A helix studded with alanines gives a binder little to hold, since methyl groups offer neither charge nor hydrogen bonds. The site on this target, a dehydratase from Hyphomicrobiales, set such a helix beside a strand, with charged residues around the edges. A 122-residue nanobody had to accommodate all three kinds of surface.

The target sequence: MSFFDDIVIGEPVEIGTHLFTAEEIVRFARAFDPQPFHLDAEAAKASLFGGLCASGWHTTAVFMKLNVAFMAATAARRAAEGLDEPQWGPSPGVRNIKWLRPVYAGDRITYRTTATAKRLSQRRHGWAVIDSHVDAETQDGKAALGFDASVFLRTA

The starting nanobody: EVQLVESGGGVVQPGRSLRLSCAASGFTIRHYFMHWVRQAPGKGLEWIGNILNAQFIYYNPSLKSLVTISRDDSTNTLYLQMNSLRAEDTAIYYCARSPKVVIGDVEGLDYWGKGTLVTVSS

Predicted starting complex, target first:
């Protein structure tokens, strides 16, 4: 059974959890999204957000950090069981990014992926395309982030 | 029968370095995220960092300059190197395991060692 065959369409897979600290939120924002409500707790308290919160781009980037680590762990376990390891290719894109609620300093965010389609590529021999939906939730089960992604997976 | 056994703790003078070890049995550490966590007297648990392999090492940002996590797959052993120790580094140091990616938190760690005490004192 190949990794491609083992992908279950429609089944959510939890890839990891990340604690967003005030220090990390500010560090990311200084480099990539230096808006006052991502940098300063007092400015954030006075804003529409009501408290220091992560850039939406920060919460989105953390998905990739967790996903790469999760796939490395998955590959290691498959190798230990004598199964093929996934060989991921490039991503043709990410679509429909929604930042559904603020992620505040102190929030624990859990990320999940759900494969929505898998198909062999007609243009790229030996490859498949995996379409997935990504969601992320707060510790209270509230949706914080959603988007759709595609990625190539080697099949031959 | 997963077991994690920390060692290398003790009394050390401020400014010195110390290396802690965590011997794992009942599983292969290279297949899991391995973590270091500490608890100072009267304080909550503080996540130090984790490692899956040389490419996937994550640290608590406030401790990153002070610690290095490594492992030896041939001996199934996790290490924590601590440098320039201060009195506030006095704590019980635990190693722990997670099957899922956990960064910055102790929720989701499924097996823990009993801990080793480090006392930084003149």
């Amino acid at each position: 059974m190949s990794f491609f065959d083992d992908i279950v369409i429609g089944e959510p897979v939890e890839i990891g959890t990340h604690l967003f600290t005030a220090e990390e939120i500010v560090r990311f924002a200084r480099a990539f999204d230096p808006q006052p409500f991502h940098l300063d707790a007092e400015a954030a308290k006075a804003s529409l957000f009501g408290g220091l919160c992560a850039s939406g781009w920060h919460t989105t980037a953390v998905f990739m950090k967790l996903n790469v680590a999760f796939m490395a762990a998955t590959a290691a376990r498959r190798a230990a069981e004598g199964l093929d390891e996934p060989q991921w290719g490039p991503s043709p894109g990410v679509r429909n990014i929604k930042w559904l609620r603020p992620v505040y300093a102190g929030d624990r965010i859990t990320y999940r992926t759900t494969a929505t389609a898998k198909r062999l590529s007609q243009r790229r021999h030996g490859w498949a395309v995996i379409d997935s939906h990504v969601d992320a939730e707060t510790q209270d089960g509230k949706a914080a982030l959603g988007f759709d992604a595609s990625v190539f997976l080697r099949t031959a | 029968e997963v077991q994690l056994v920390e060692s290398g703790g003790g009394v050390v003078q401020p400014g010195r370095s110390l290396r802690l070890s965590c011997a794992a049995s009942g599983f292969t550490i290279r297949h899991y995220f391995m973590h270091w966590v500490r608890q100072a007297p009267g304080k909550g648990l503080e996540w130090i960092g984790n490692i899956l392999n040389a490419q996937f090492i994550y640290y608590n940002p406030s401790l990153k300059s002070l610690v290095t996590i490594s492992r030896d797959d041939s001996t199934n052993t996790l290490y924590l190197q601590m440098n320039s120790l201060r009195a506030e580094d006095t704590a019980i140091y635990y190693c722990a395991r997670s099957p899922k990616v956990v960064i910055g938190d102790v929720e989701g760690l499924d097996y823990w060692g009993k801990g080793t005490l480090v006392t930084v004192s003149s």

Every complex here was modeled, and every binding outcome was predicted from those models, not measured. Numbering runs sequentially along each chain, without an antibody scheme.

At the start, the nanobody's CDR1 and CDR2 loops lay against the helix, while CDR3 formed backbone hydrogen bonds with target strand residues T17 and L19. Each trial altered the working design, the best nanobody so far, and was compared with it.

Trial 1 made the substitution G104D in CDR3, where the glycine grazed target L19. The variant ranked far lower and was dropped. It could not be placed reliably on the target, but the loop may need glycine's small size or backbone freedom.

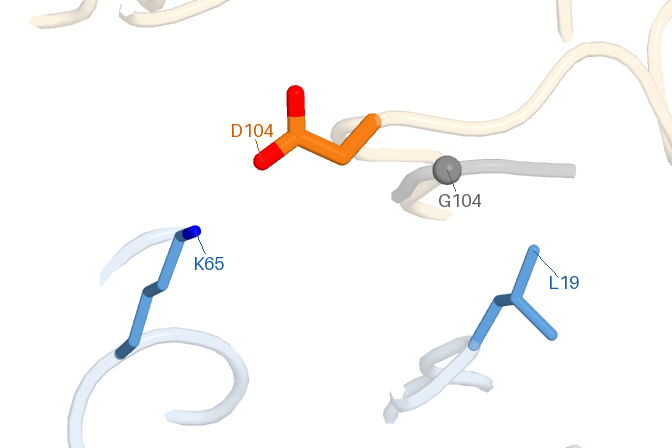
G104D near target L19 and K65, with the old side chain gray, the new one orange and target residues blue. Here and below, any dashes link polar atoms that lie close in one sampled model; some don't hold up in repeat predictions, and the text doesn't count them.

Trial 2 tried F56N in CDR2, replacing a ring that rested on target V68, A69 and A72. This was expected to hurt, and F56 stayed. No dependable model of the complex emerged, though a small polar amide is plausibly a poor partner for three nonpolar side chains.

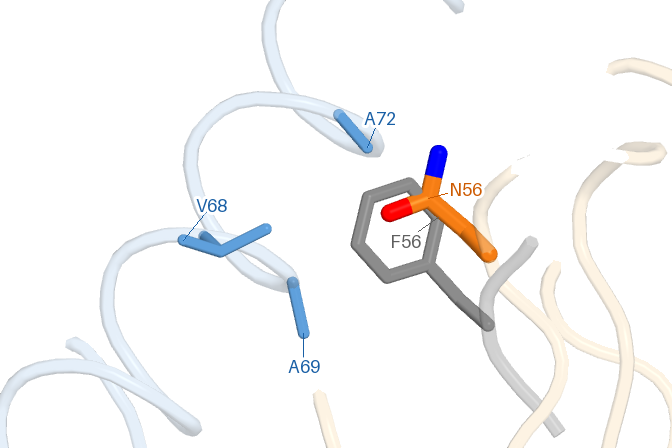
F56N beside target V68, A69 and A72.

Trial 3 paired Y32H in CDR1 with V102I in CDR3, whose original residues lightly touched target R77 and T17, respectively. The pair was computed to be unfavorable and was set aside. With the binding geometry uncertain, neither substitution could be singled out.

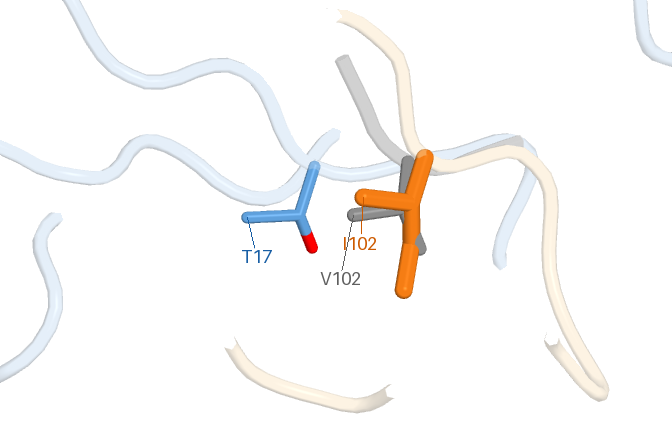
V102I next to target T17.

Trial 4 introduced V101P in CDR3. The valine lay against target A69 and F70 and shared a backbone hydrogen bond with T17. The variant ranked far higher and became the working design. Proline kept those interactions and added target I15, G16 and L66. Elsewhere, binder K100 gained contact with target F70 but lost its salt bridge to E14, and binder Y58 left target A69. The proline ring probably fitted the seam between strand and helix, and may also have stiffened the loop.

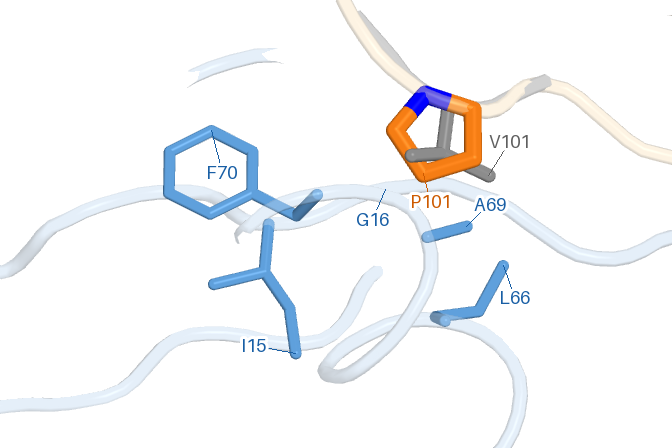
V101P among target I15, G16, L66, A69 and F70.

In trial 5, D105G removed a CDR3 side chain that touched target L19 and formed a salt bridge with R108. The ranking hardly moved, so D105 remained. Glycine made no lasting contact, but binder E107 formed its own salt bridge with target R108, which may have compensated.

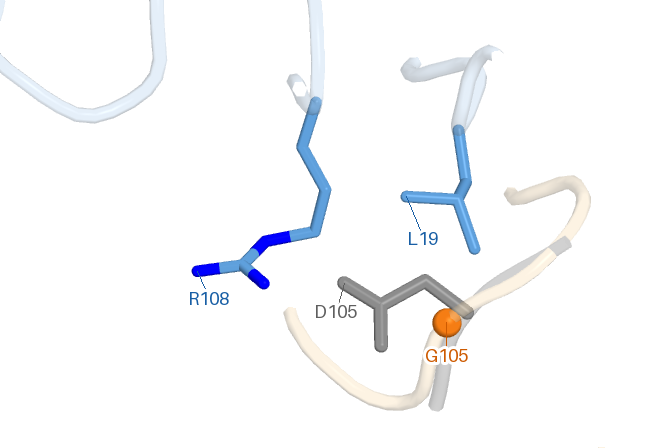
D105G with target L19 and R108.

Trial 6 placed Q55R in CDR2, where glutamine had no consistent contact with the target. The substitution was expected to help and was carried forward. Arginine only brushed target V68, so the contacts did not explain the gain.

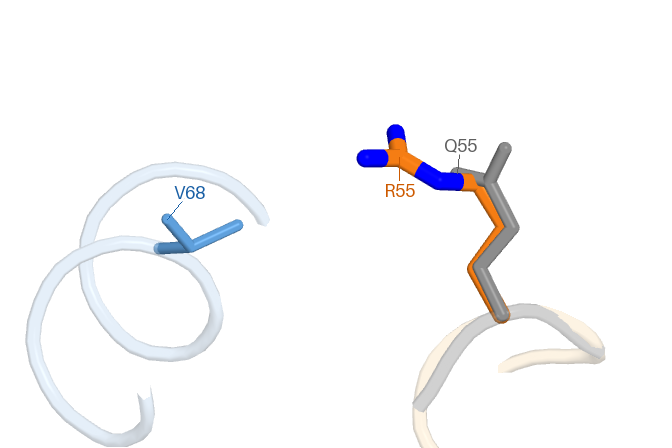
Q55R near target V68.

Trial 7 combined R30W and F33W in CDR1. The arginine had skimmed target A76, while the phenylalanine covered A69 and A73. Computed to be strongly unfavorable, the pair was discarded. The models gave no trustworthy placement. Two bulky indoles may have crowded the helix, although their separate effects were unknown.

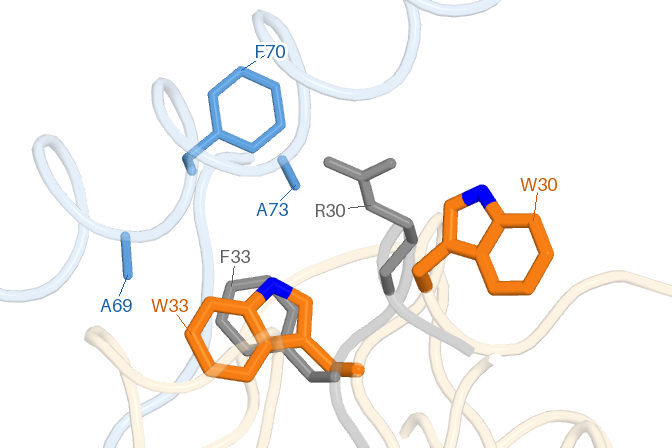
F33W and R30W with target A69, F70 and A73.

Trial 8 returned to the CDR2 phenylalanine over target V68, A69 and A72, this time with F56W. The design ranked far lower and was not kept. Tryptophan held only V68, while binder H31 lost its packing against target R77 and binder P101 lost target I15. Taken with F56N, this suggested that the patch suits phenylalanine's particular shape as well as its nonpolar character.

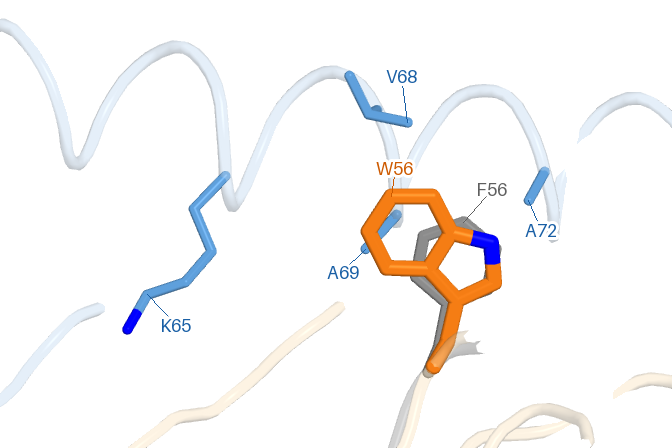
F56W alongside target K65, V68, A69 and A72.

Trial 9 made I103L in CDR3. Isoleucine sat against target H18, K65 and L66, with its backbone hydrogen-bonded to T17 and L19. The swap was expected to hurt, so isoleucine stayed. Leucine preserved all those interactions, although binder H31 lost contact with target A76. The local contacts gave no explanation, but isoleucine's branching close to the backbone may better support an extended, strand-like shape.

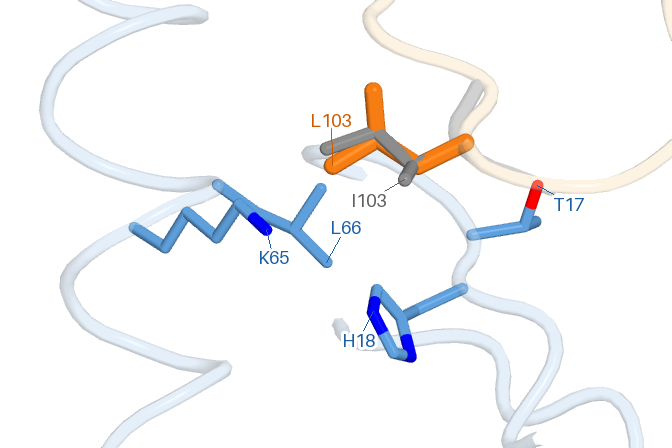
I103L with target T17, H18, K65 and L66.

Trial 10 tested P99S at a CDR3 position whose backbone hydrogen-bonded to target R77. It was computed to be roughly neutral, and the working design kept proline. Serine made the same bond, consistent with an interaction that depended little on the side chain.

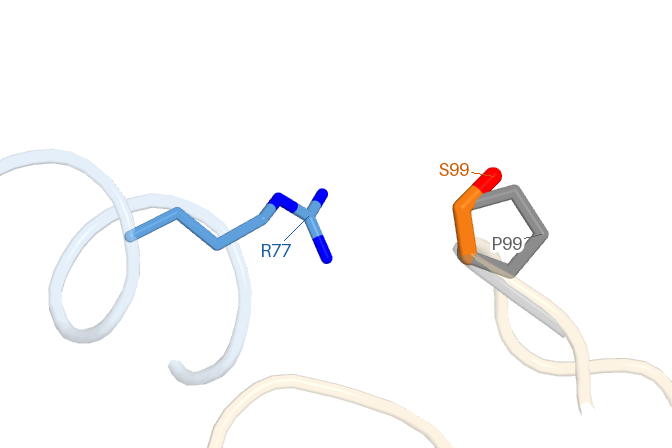
P99S beside target R77.

In trial 11, Y32W enlarged a CDR1 ring that just reached target R77. The variant ranked about level and was not adopted. Tryptophan pressed more fully against R77, and binder H31 picked up target A80, but the extra contact apparently brought no net benefit.

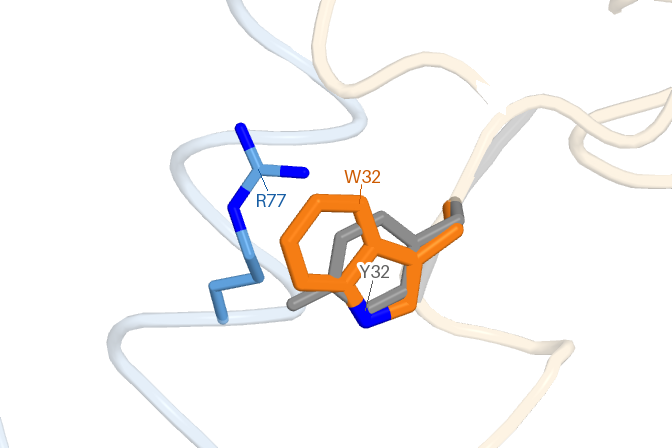
Y32W next to target R77.

Trial 12 joined H31A in CDR1 to K100V in CDR3. The histidine contacted target A76 and R77, with a backbone hydrogen bond to the latter, and the lysine lay against target E14 and F70. Together the substitutions were computed to be favorable, and both entered the working design. Alanine retained the histidine's interactions, valine settled on target I15, G16 and F70, and binder Y32 now leaned on target R77. Smaller nonpolar side chains may have let the loops seat better, but the credit could not be divided.

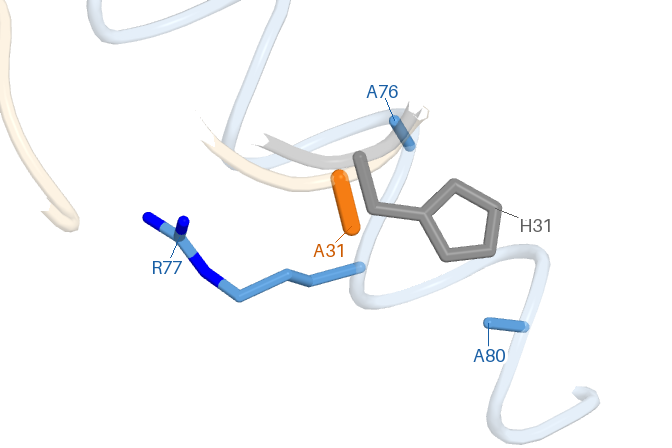
H31A near target A76, R77 and A80.

Trial 13 applied V100R to that new valine, which touched target I15, G16 and F70. It was expected to make little difference, and valine stayed. Arginine kept I15 and F70, lost G16 and formed a salt bridge with target E14. The cost of stripping water from the charges may have offset their attraction.

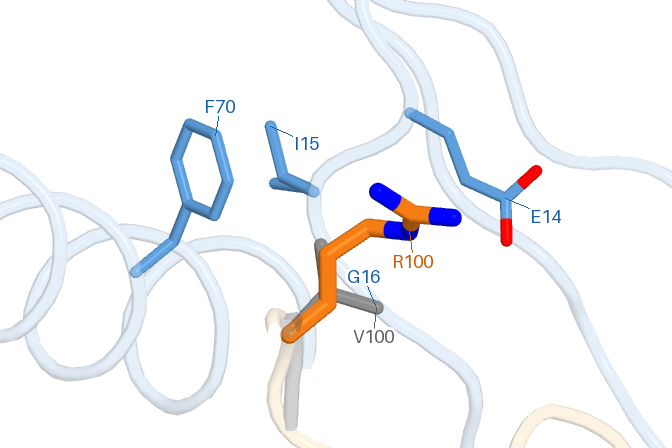
V100R with target E14, I15, G16 and F70.

Trial 14 combined L52A in CDR2 with D105I in CDR3. The leucine covered target A72 and A73, and the aspartate formed a salt bridge with R108. This variant ranked far lower and was rejected. Alanine had no stable contact, whereas isoleucine met target T17, L19 and R108 without the salt bridge. Binder Y32 and E107 also lost their packing on target R77 and R108, respectively. Since D105G had been tolerated, uncovering the helix was a plausible cause, but isoleucine could have carried its own penalty.

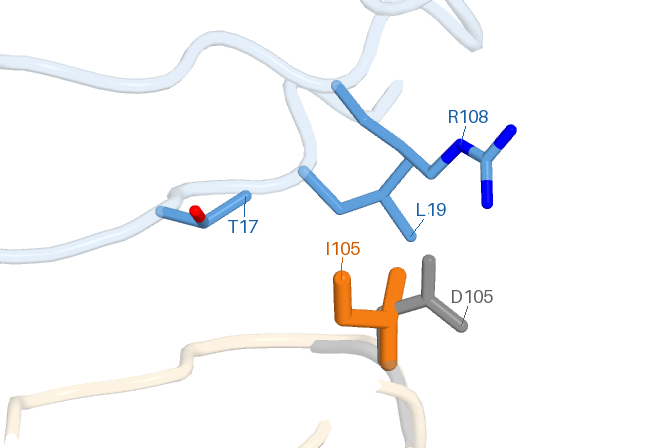
D105I beside target T17, L19 and R108.

Trial 15 made P101Y in CDR3, where proline nestled among target I15, G16, L66, A69 and F70 and shared a backbone hydrogen bond with T17. The substitution was expected to hurt badly, and proline was retained. No reliable arrangement of the complex was found. Tyrosine was probably too large for a space that had accepted valine and favored proline.

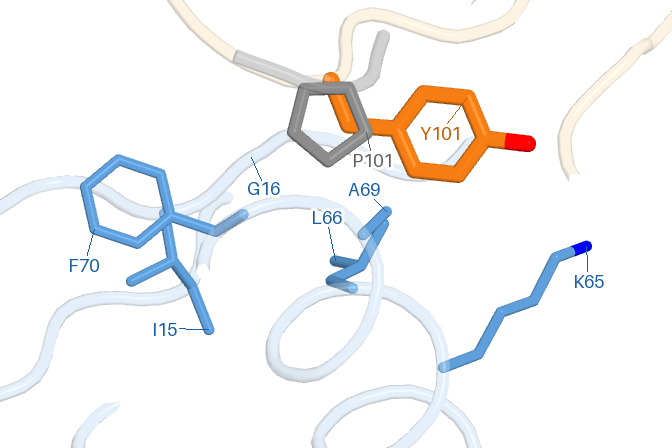
P101Y among target I15, G16, K65, L66, A69 and F70.

The best design overall was the one from trial 12, carrying H31A, Q55R, K100V and V101P. It ranked far higher than the start, and its interface was predicted with confidence.

Its sequence: EVQLVESGGGVVQPGRSLRLSCAASGFTIRAYFMHWVRQAPGKGLEWIGNILNARFIYYNPSLKSLVTISRDDSTNTLYLQMNSLRAEDTAIYYCARSPVPVIGDVEGLDYWGKGTLVTVSS

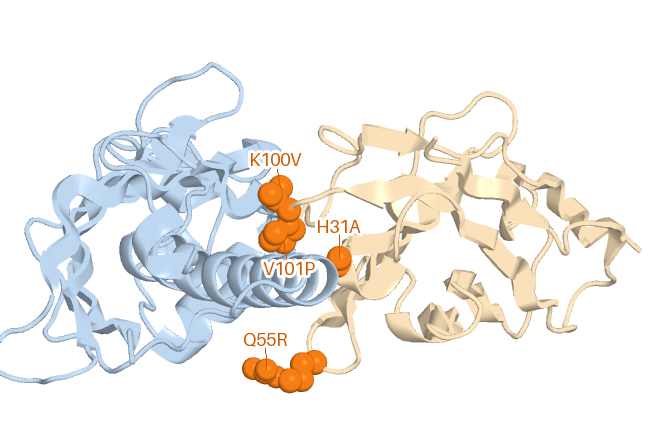
The whole final complex, with the target pale blue, the binder pale orange and the side chains that differ from the start as orange spheres.

For this target, the predictions favored a CDR3 that paired its backbone with the strand at target T17 and L19 while tucking compact nonpolar side chains against the helix. That meant proline at binder position 101, isoleucine over leucine at 103, and glycine over aspartate next door at 104. Binder F33, L52 and F56 covered the helix's alanines. Phenylalanine beat both alternatives at 56, while the evidence for 33 and 52 came only from paired substitutions.

Around that core, the predictions favored arginine at binder position 55, for unclear reasons, and alanine at 31 together with valine at 100. They tolerated serine at 99, tryptophan at 32, arginine at 100 and glycine at 105, and an added salt bridge to target E14 brought no evident gain. What they argued against was extra aromatic bulk at binder positions 56 and 101, and possibly 33, or trading the nonpolar cover over the helix for something small or polar.